Researcher: The target is a bacterial phosphoribosyl-ATP pyrophosphatase: MPDSLSKVEKEKQDLCFLPELYKLLENRRDEGQVEQSYTAKLMQEGLDSILKKIGEETTELVLAAKNSDHREQVHEISDLCYHLLVLMVYHGIPLDDIQSELKRRLGTSGIEEKKSRNLS

The starting design is a 66-residue minibinder: GLSKEERKEIAAPLFIMARVMVGDKEAKAVAEYYVDDKKDREAFIAKEMPAGDEAKRELTRIVYNH

Where does it sit?

Modeller: On a largely helical surface. The binder's first and third helices cover a hydrophobic patch around target Leu21, Ile77, Cys81, Tyr82 and Leu85. Its second helix reaches target Lys103 and Leu106, and its tail meets Arg28, Tyr38 and Thr39. All structures and outcomes here are computed predictions, untested by experiment. Each trial is compared with the reference, the best design so far.

Researcher: Binder Val20, in the first helix, rests against target Cys81. Is V20Y favourable or unfavourable for binding?

Modeller: Unfavourable, as predicted. The variant has no reliable placement on the target, so I can't describe new contacts. Tyrosine may be too bulky here.

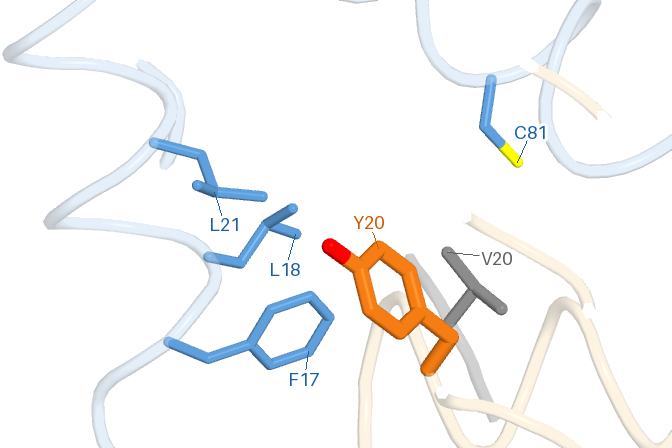
V20Y overlaid on the reference pose near target Phe17, Leu18, Leu21 and Cys81, with the old side chain gray, the new one orange and target residues blue. Dashes in these pictures mark polar contacts in a single prediction; the description keeps to bonds found in a majority of the models.

Researcher: Binder Val22, in the same helix, lies against target Leu102 and Lys103. Would you expect V22H to help engagement?

Modeller: No, it should hinder it. The pose becomes uncertain. A larger, polar ring probably suits the leucine and the lysine's hydrocarbon stem less well.

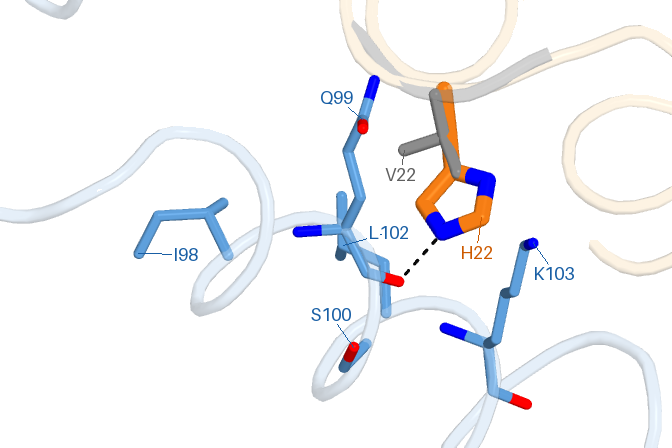
V22H beside target Gln99, Leu102 and Lys103.

Researcher: Take binder Val20 again, on target Cys81. Does the V20A variant hold on more tightly?

Modeller: Seemingly not; its predicted grip loosens, and no dependable pose emerges. With both larger and smaller residues faring worse, valine's size appears to matter.

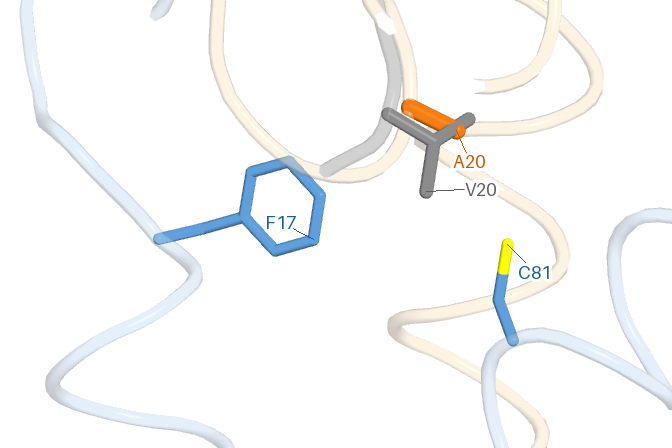
V20A beside target Phe17 and Cys81.

Researcher: Binder Lys25, in the second helix, has no lasting target contact. Tyr64, in the third, touches target Leu21 and Leu24, and its backbone hydrogen-bonds to Arg28. True or false: K25R+Y64K would boost affinity.

Modeller: True, predicted affinity rises greatly, and this becomes the reference. Binder Arg25 makes no lasting contact either. Lys64 keeps the backbone bond but leaves the leucines, while binder Glu48 gains a hydrogen bond to target His70. These contacts don't readily explain so large a gain, and neither mutation can be credited alone.

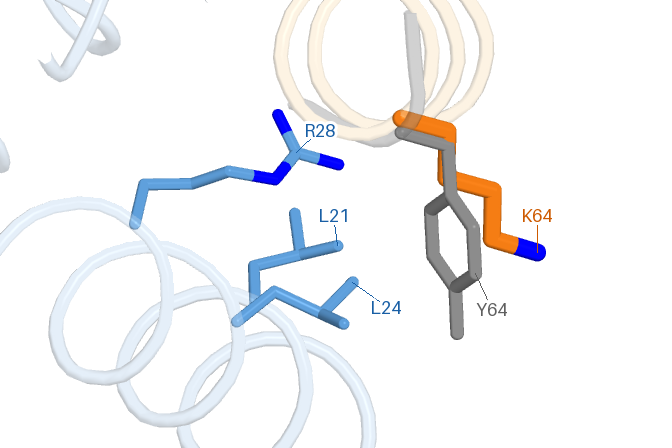
Y64K beside target Leu21, Leu24 and Arg28.

Researcher: Binder Ala55, in the third helix, hydrogen-bonds through its backbone to target Ser78. What is your best estimate for A55Y?

Modeller: It weakens binding sharply, by this estimate, leaving no trustworthy pose. That backbone bond implies a close approach between helices, probably with no room for a ring.

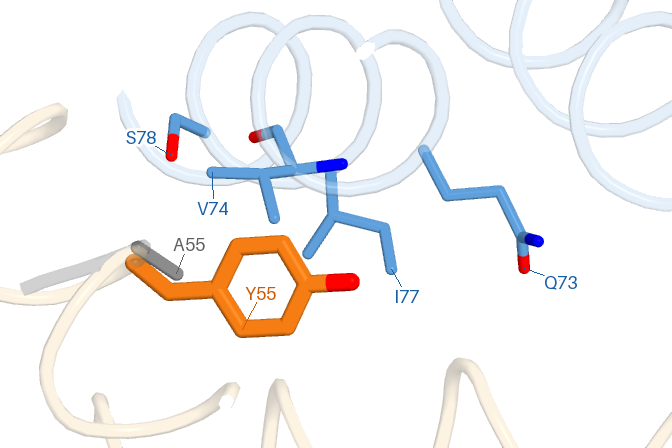
A55Y beside target Val74, Ile77 and Ser78.

Researcher: In the binder's first helix, Ile16 touches target Ile77, and Met17 touches Ile77, Leu80 and Cys81. Characterise the outcome of I16L+M17Q.

Modeller: Severely impaired binding is predicted, with the placement unresolved. Glutamine's polar amide may be costly on this greasy patch, though the reshaped side chain at 16 could also contribute.

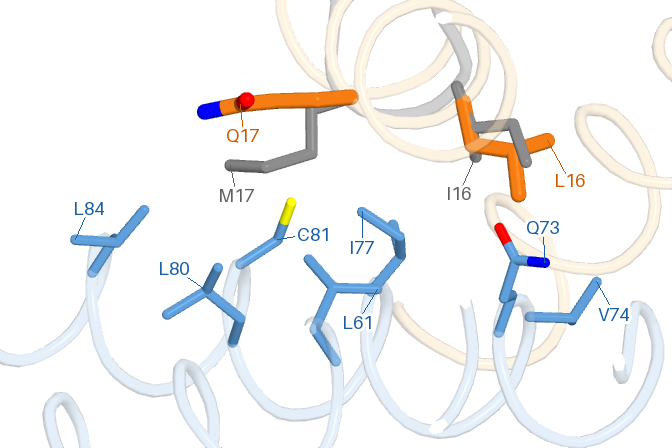
I16L+M17Q beside target Ile77, Leu80 and Cys81.

Researcher: Binder Met17 covers that same patch, and Lys64 has its backbone bond to target Arg28. Is M17A+K64E favourable or unfavourable?

Modeller: The prediction is unfavourable. Binder Ala17 only grazes target Ile77, and Glu64 merely brushes Leu24 and Arg28, without the bond. Either loss could be responsible, and an opposite charge near the arginine does not rescue the pair.

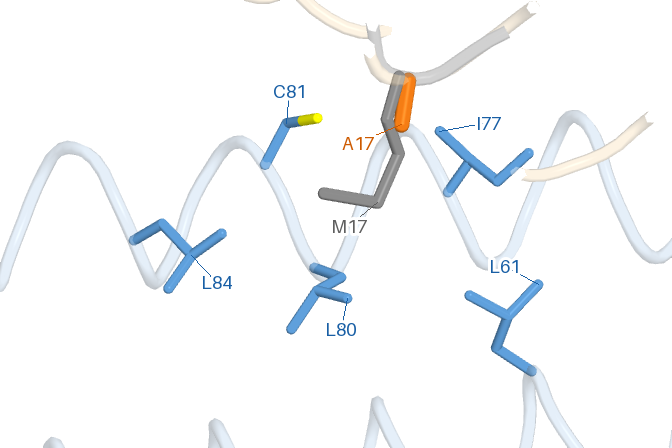
M17A beside target Ile77, Leu80 and Cys81.

Researcher: The binder's terminal His66 bonds through its backbone to target Arg28, Ser37, Tyr38 and Thr39, and leans on Tyr38 and Tyr82. Would you expect H66M to help?

Modeller: No, I expect poorer engagement. Methionine retains most of the backbone bonding but loses target Tyr82 and a bond to Thr39. The flat histidine ring probably fits the tyrosines better.

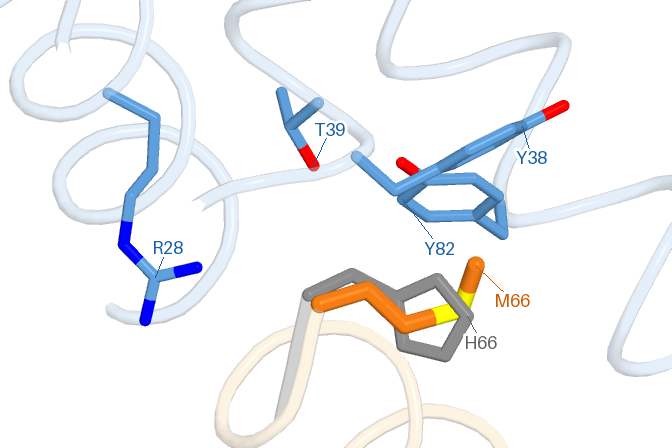
H66M beside target Arg28, Tyr38, Thr39 and Tyr82.

Researcher: Binder Met21, in the first helix, contacts target Leu18 and Cys81, with a backbone bond to Gln99. Does M21F hold on more tightly?

Modeller: Seemingly yes; the modelled grip tightens, and this becomes the reference. Phenylalanine keeps those contacts and adds target Leu84 and Leu85, while binder Pro13 meets target Ile77. A broad, rigid ring likely fills this leucine-lined hollow more completely.

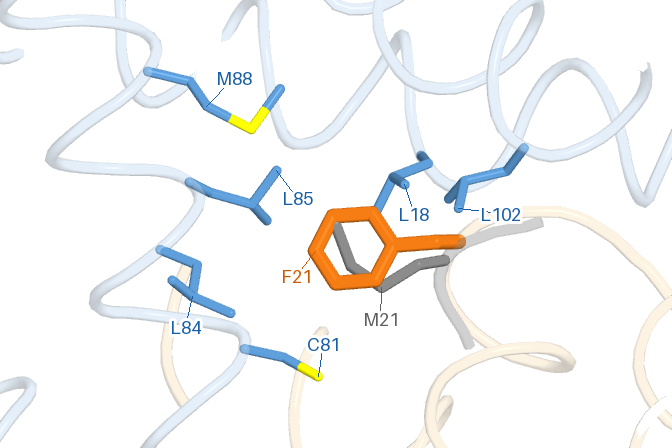
M21F among target Leu18, Cys81, Leu84 and Leu85.

Researcher: Binder Ala29, in the second helix, just skims target Leu106, and loop residue Val35 has no steady partner. True or false: A29N+V35I would boost affinity.

Modeller: True, computed affinity goes up, and both mutations join the reference. Binder Asn29 hydrogen-bonds to target Thr108 and the backbone of Leu106, while Ile35 remains without a partner. An amide satisfying these polar groups is the plausible reason, though the pairing prevents firm credit.

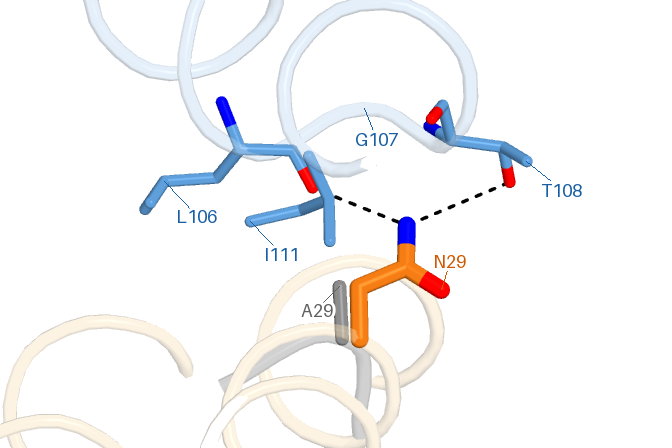
A29N beside target Leu106, Gly107 and Thr108.

Researcher: Back to binder Ala55 and its backbone bond to target Ser78. Does A55L strengthen, weaken or preserve binding?

Modeller: It weakens it greatly, by this estimate. Leucine touches target Ile77 and Ser78, but the bond disappears. Binder Met17 gains Ile77 but loses Leu80, and binder Pro13 and Val20 lose Leu61 and Cys81 respectively. The added bulk seems to shift the binder out of its seat.

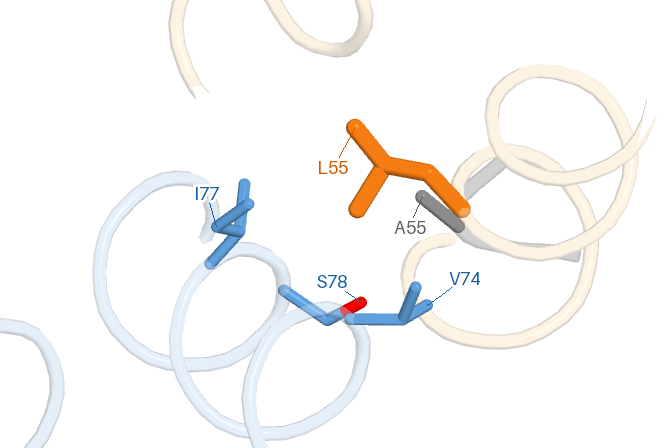
A55L beside target Val74, Ile77 and Ser78.

Researcher: Binder Ile16 sits on target Ile77, and Asn29 bonds to Leu106 and Thr108. How would you characterise I16L+N29M?

Modeller: Heavily impaired binding, in the prediction. Binder Leu16 still reaches target Ile77, which gains binder Met17 but loses Pro13. Met29 lies against target Gly107 and cannot replace the amide's bonds. That supports a role for asparagine, but I16L appears in both poor pairs involving position 16 and may share the blame.

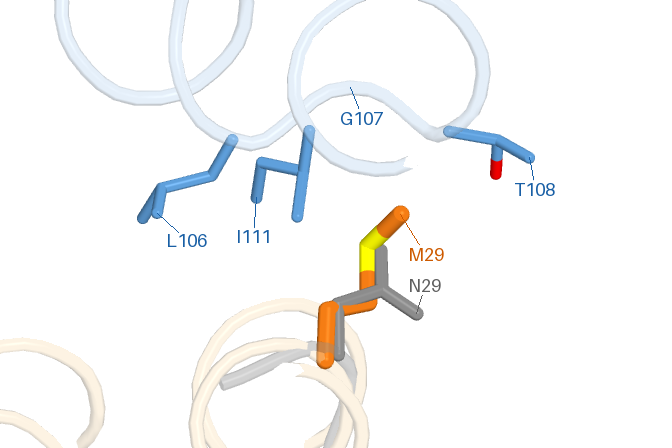
N29M beside target Leu106, Gly107 and Thr108.

Researcher: Binder Val20 still contacts target Cys81. Is V20E favourable or unfavourable?

Modeller: Strongly unfavourable, by prediction. Glutamate touches target Phe17 instead. Binder Met17, Phe21 and Glu26 also lose target Leu80, Cys81 and Lys103 respectively. A charge is probably hard to accommodate here; with tyrosine and alanine, it suggests this spot needs a medium-sized hydrophobic group.

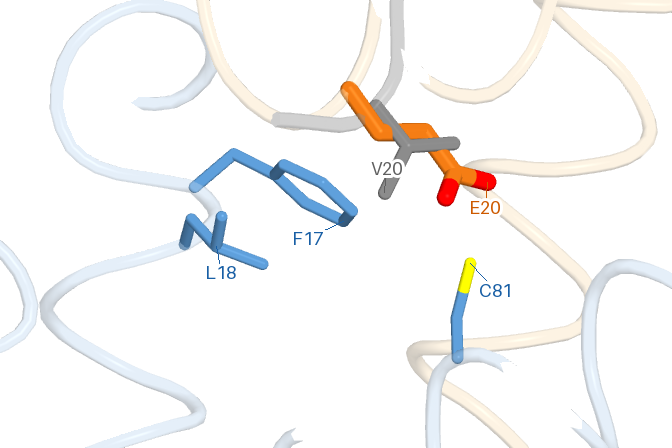
V20E beside target Phe17, Leu18 and Cys81.

Researcher: Binder Ala55 bonds to target Ser78, and its neighbour Lys56 lies along Phe17. Should A55I+K56H help engagement?

Modeller: No, it should hinder it badly. Binder Ile55 meets target Val74 and Ile77 without the Ser78 bond, and His56 touches Gln13 and Phe17. Binder Pro13, Met17 and Val20 all shed contacts. This resembles A55L, so crowding at 55 is the likelier cause, although histidine's part is unknown.

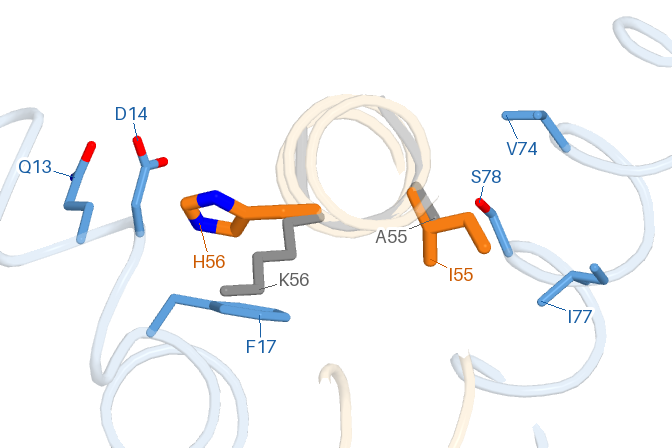
A55I+K56H beside target Gln13, Phe17, Val74, Ile77 and Ser78.

Researcher: Binder Val22 spans target Leu102 and Lys103. Does V22S grip more tightly?

Modeller: Seemingly not; the computed grip loosens. Serine keeps target Leu102 but loses Lys103, presumably because it offers too little nonpolar surface. New contacts from binder Asn29 to target Gly107 and binder Tyr33 to target Glu113 don't compensate.

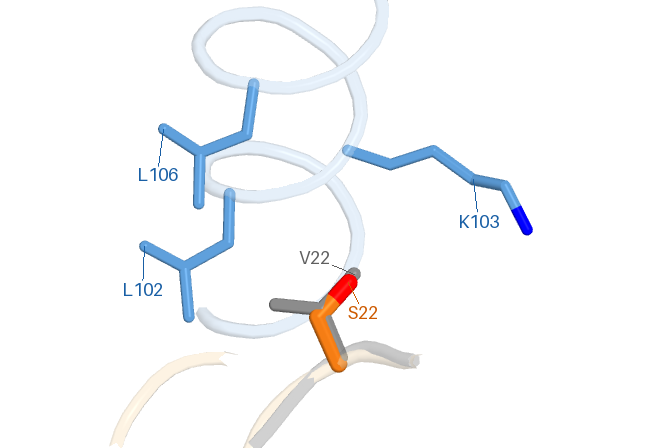
V22S beside target Leu102, Lys103 and Leu106.

Researcher: Starting from that same valine on target Leu102 and Lys103, true or false: V22I would boost affinity.

Modeller: False; predicted affinity falls. Isoleucine keeps both partners, while distant binder Val63 loses target Tyr82. The local contacts don't explain the drop, but histidine, serine and isoleucine together suggest a close fit for valine.

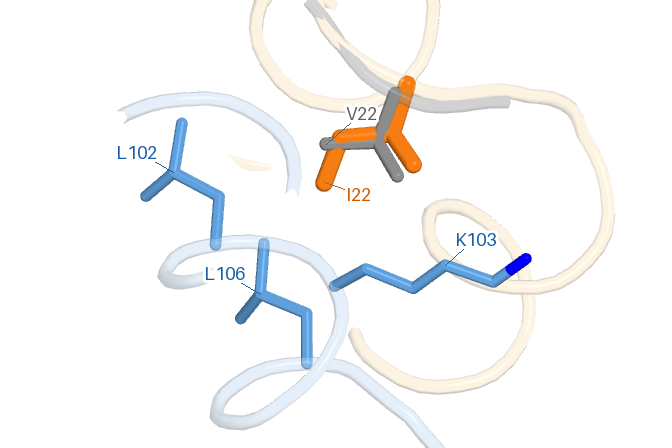
V22I beside target Leu102, Lys103 and Leu106.

Researcher: In the binder's third helix, Ala51 grazes target His70 and Val74, while Leu59 nestles among Leu21, Cys81, Tyr82 and Leu85. What is your estimate for A51G+L59I?

Modeller: Weaker binding, by this estimate. Binder Gly51 grazes the same residues. Ile59 keeps target Cys81 but trades its other partners for Phe17 and Ser78, and binder Lys47, Ile62 and His66 lose contacts. Branching nearer the backbone may spoil the fit, and glycine may also destabilise the helix.

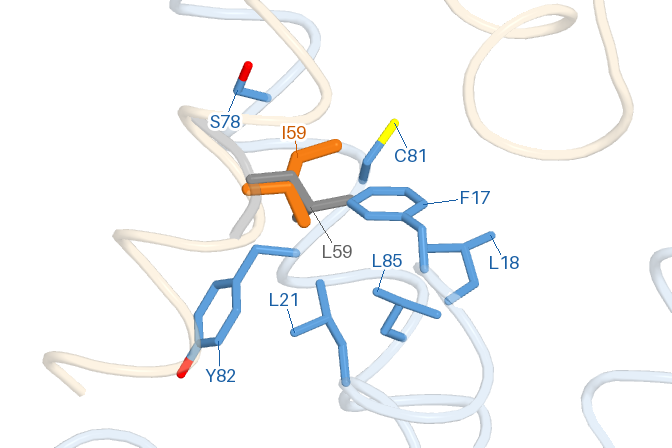
L59I among target Phe17, Leu21, Ser78, Cys81, Tyr82 and Leu85.

Researcher: Binder Lys56 touches target Phe17. Binder Val63 contacts target Leu21, Leu24, Leu25 and Tyr82, with a backbone bond to Arg28. Characterise K56I+V63Y.

Modeller: Greatly impaired binding is predicted. Binder Ile56 barely reaches target Asp14 and Phe17. Tyr63 keeps valine's partners and hydrogen-bonds to Arg28, but binder Leu59 loses Leu85, Thr60 loses Leu21, and His66 loses its Arg28 bond. The ring may displace its neighbours, though the change at 56 could matter too.

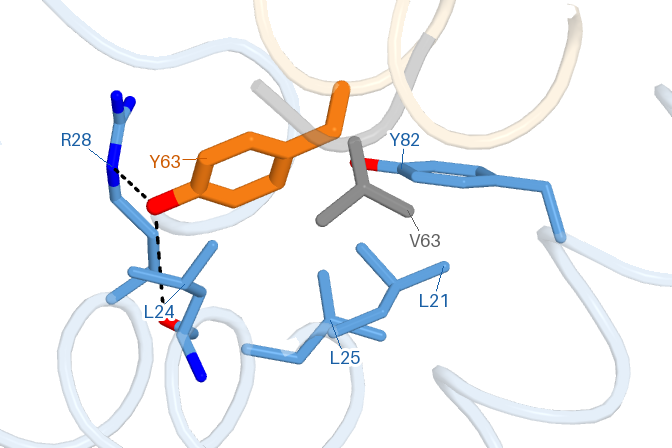
V63Y among target Leu21, Leu24, Leu25, Arg28 and Tyr82.

Researcher: Which design comes out best overall?

Modeller: The one carrying M21F+K25R+A29N+V35I+Y64K, predicted to bind far better than the start, with a confidently modelled interface: GLSKEERKEIAAPLFIMARVFVGDREAKNVAEYYIDDKKDREAFIAKEMPAGDEAKRELTRIVKNH

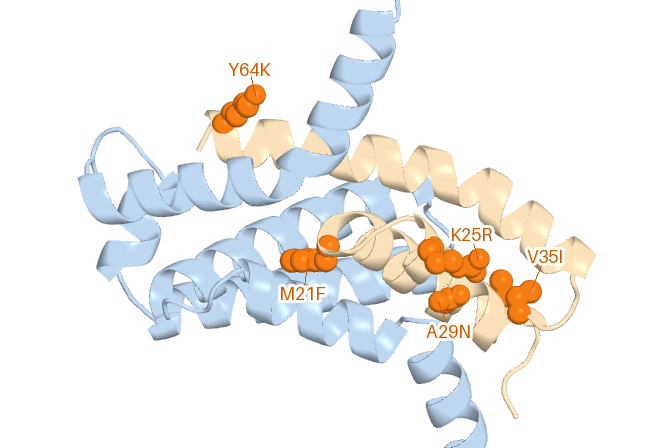
The final complex, with the target pale blue, the binder pale orange and side chains that differ from the start as orange spheres.

Researcher: What does this target want from a binder?

Modeller: The predictions favour a closely fitted hydrophobic core. On the binder, that means phenylalanine at 21 for the hollow around target Leu18, Cys81 and Leu85, valines at 20 and 22, and a small alanine at 55 beside target Ser78. Paired mutations suggest, less firmly, keeping binder Ile16 and Met17 on the patch around target Ile77 and Leu80, and Leu59 and Val63 against Leu21 and Tyr82.

At the edges, they favour hydrogen bonds: binder Asn29 to target Leu106 and Thr108, and the backbone of binder Lys64 and His66 to Arg28, with His66 also anchoring on Tyr38 and Thr39. Arg25, Ile35 and Lys64 belong to the best design, but their individual worth is unresolved.

They argue against bulk at 55, charge at 20, resizing the valines at 20 and 22, and probably polar or truncated side chains at 17. Above all, they disfavour gaining a local contact at the cost of the packing around it.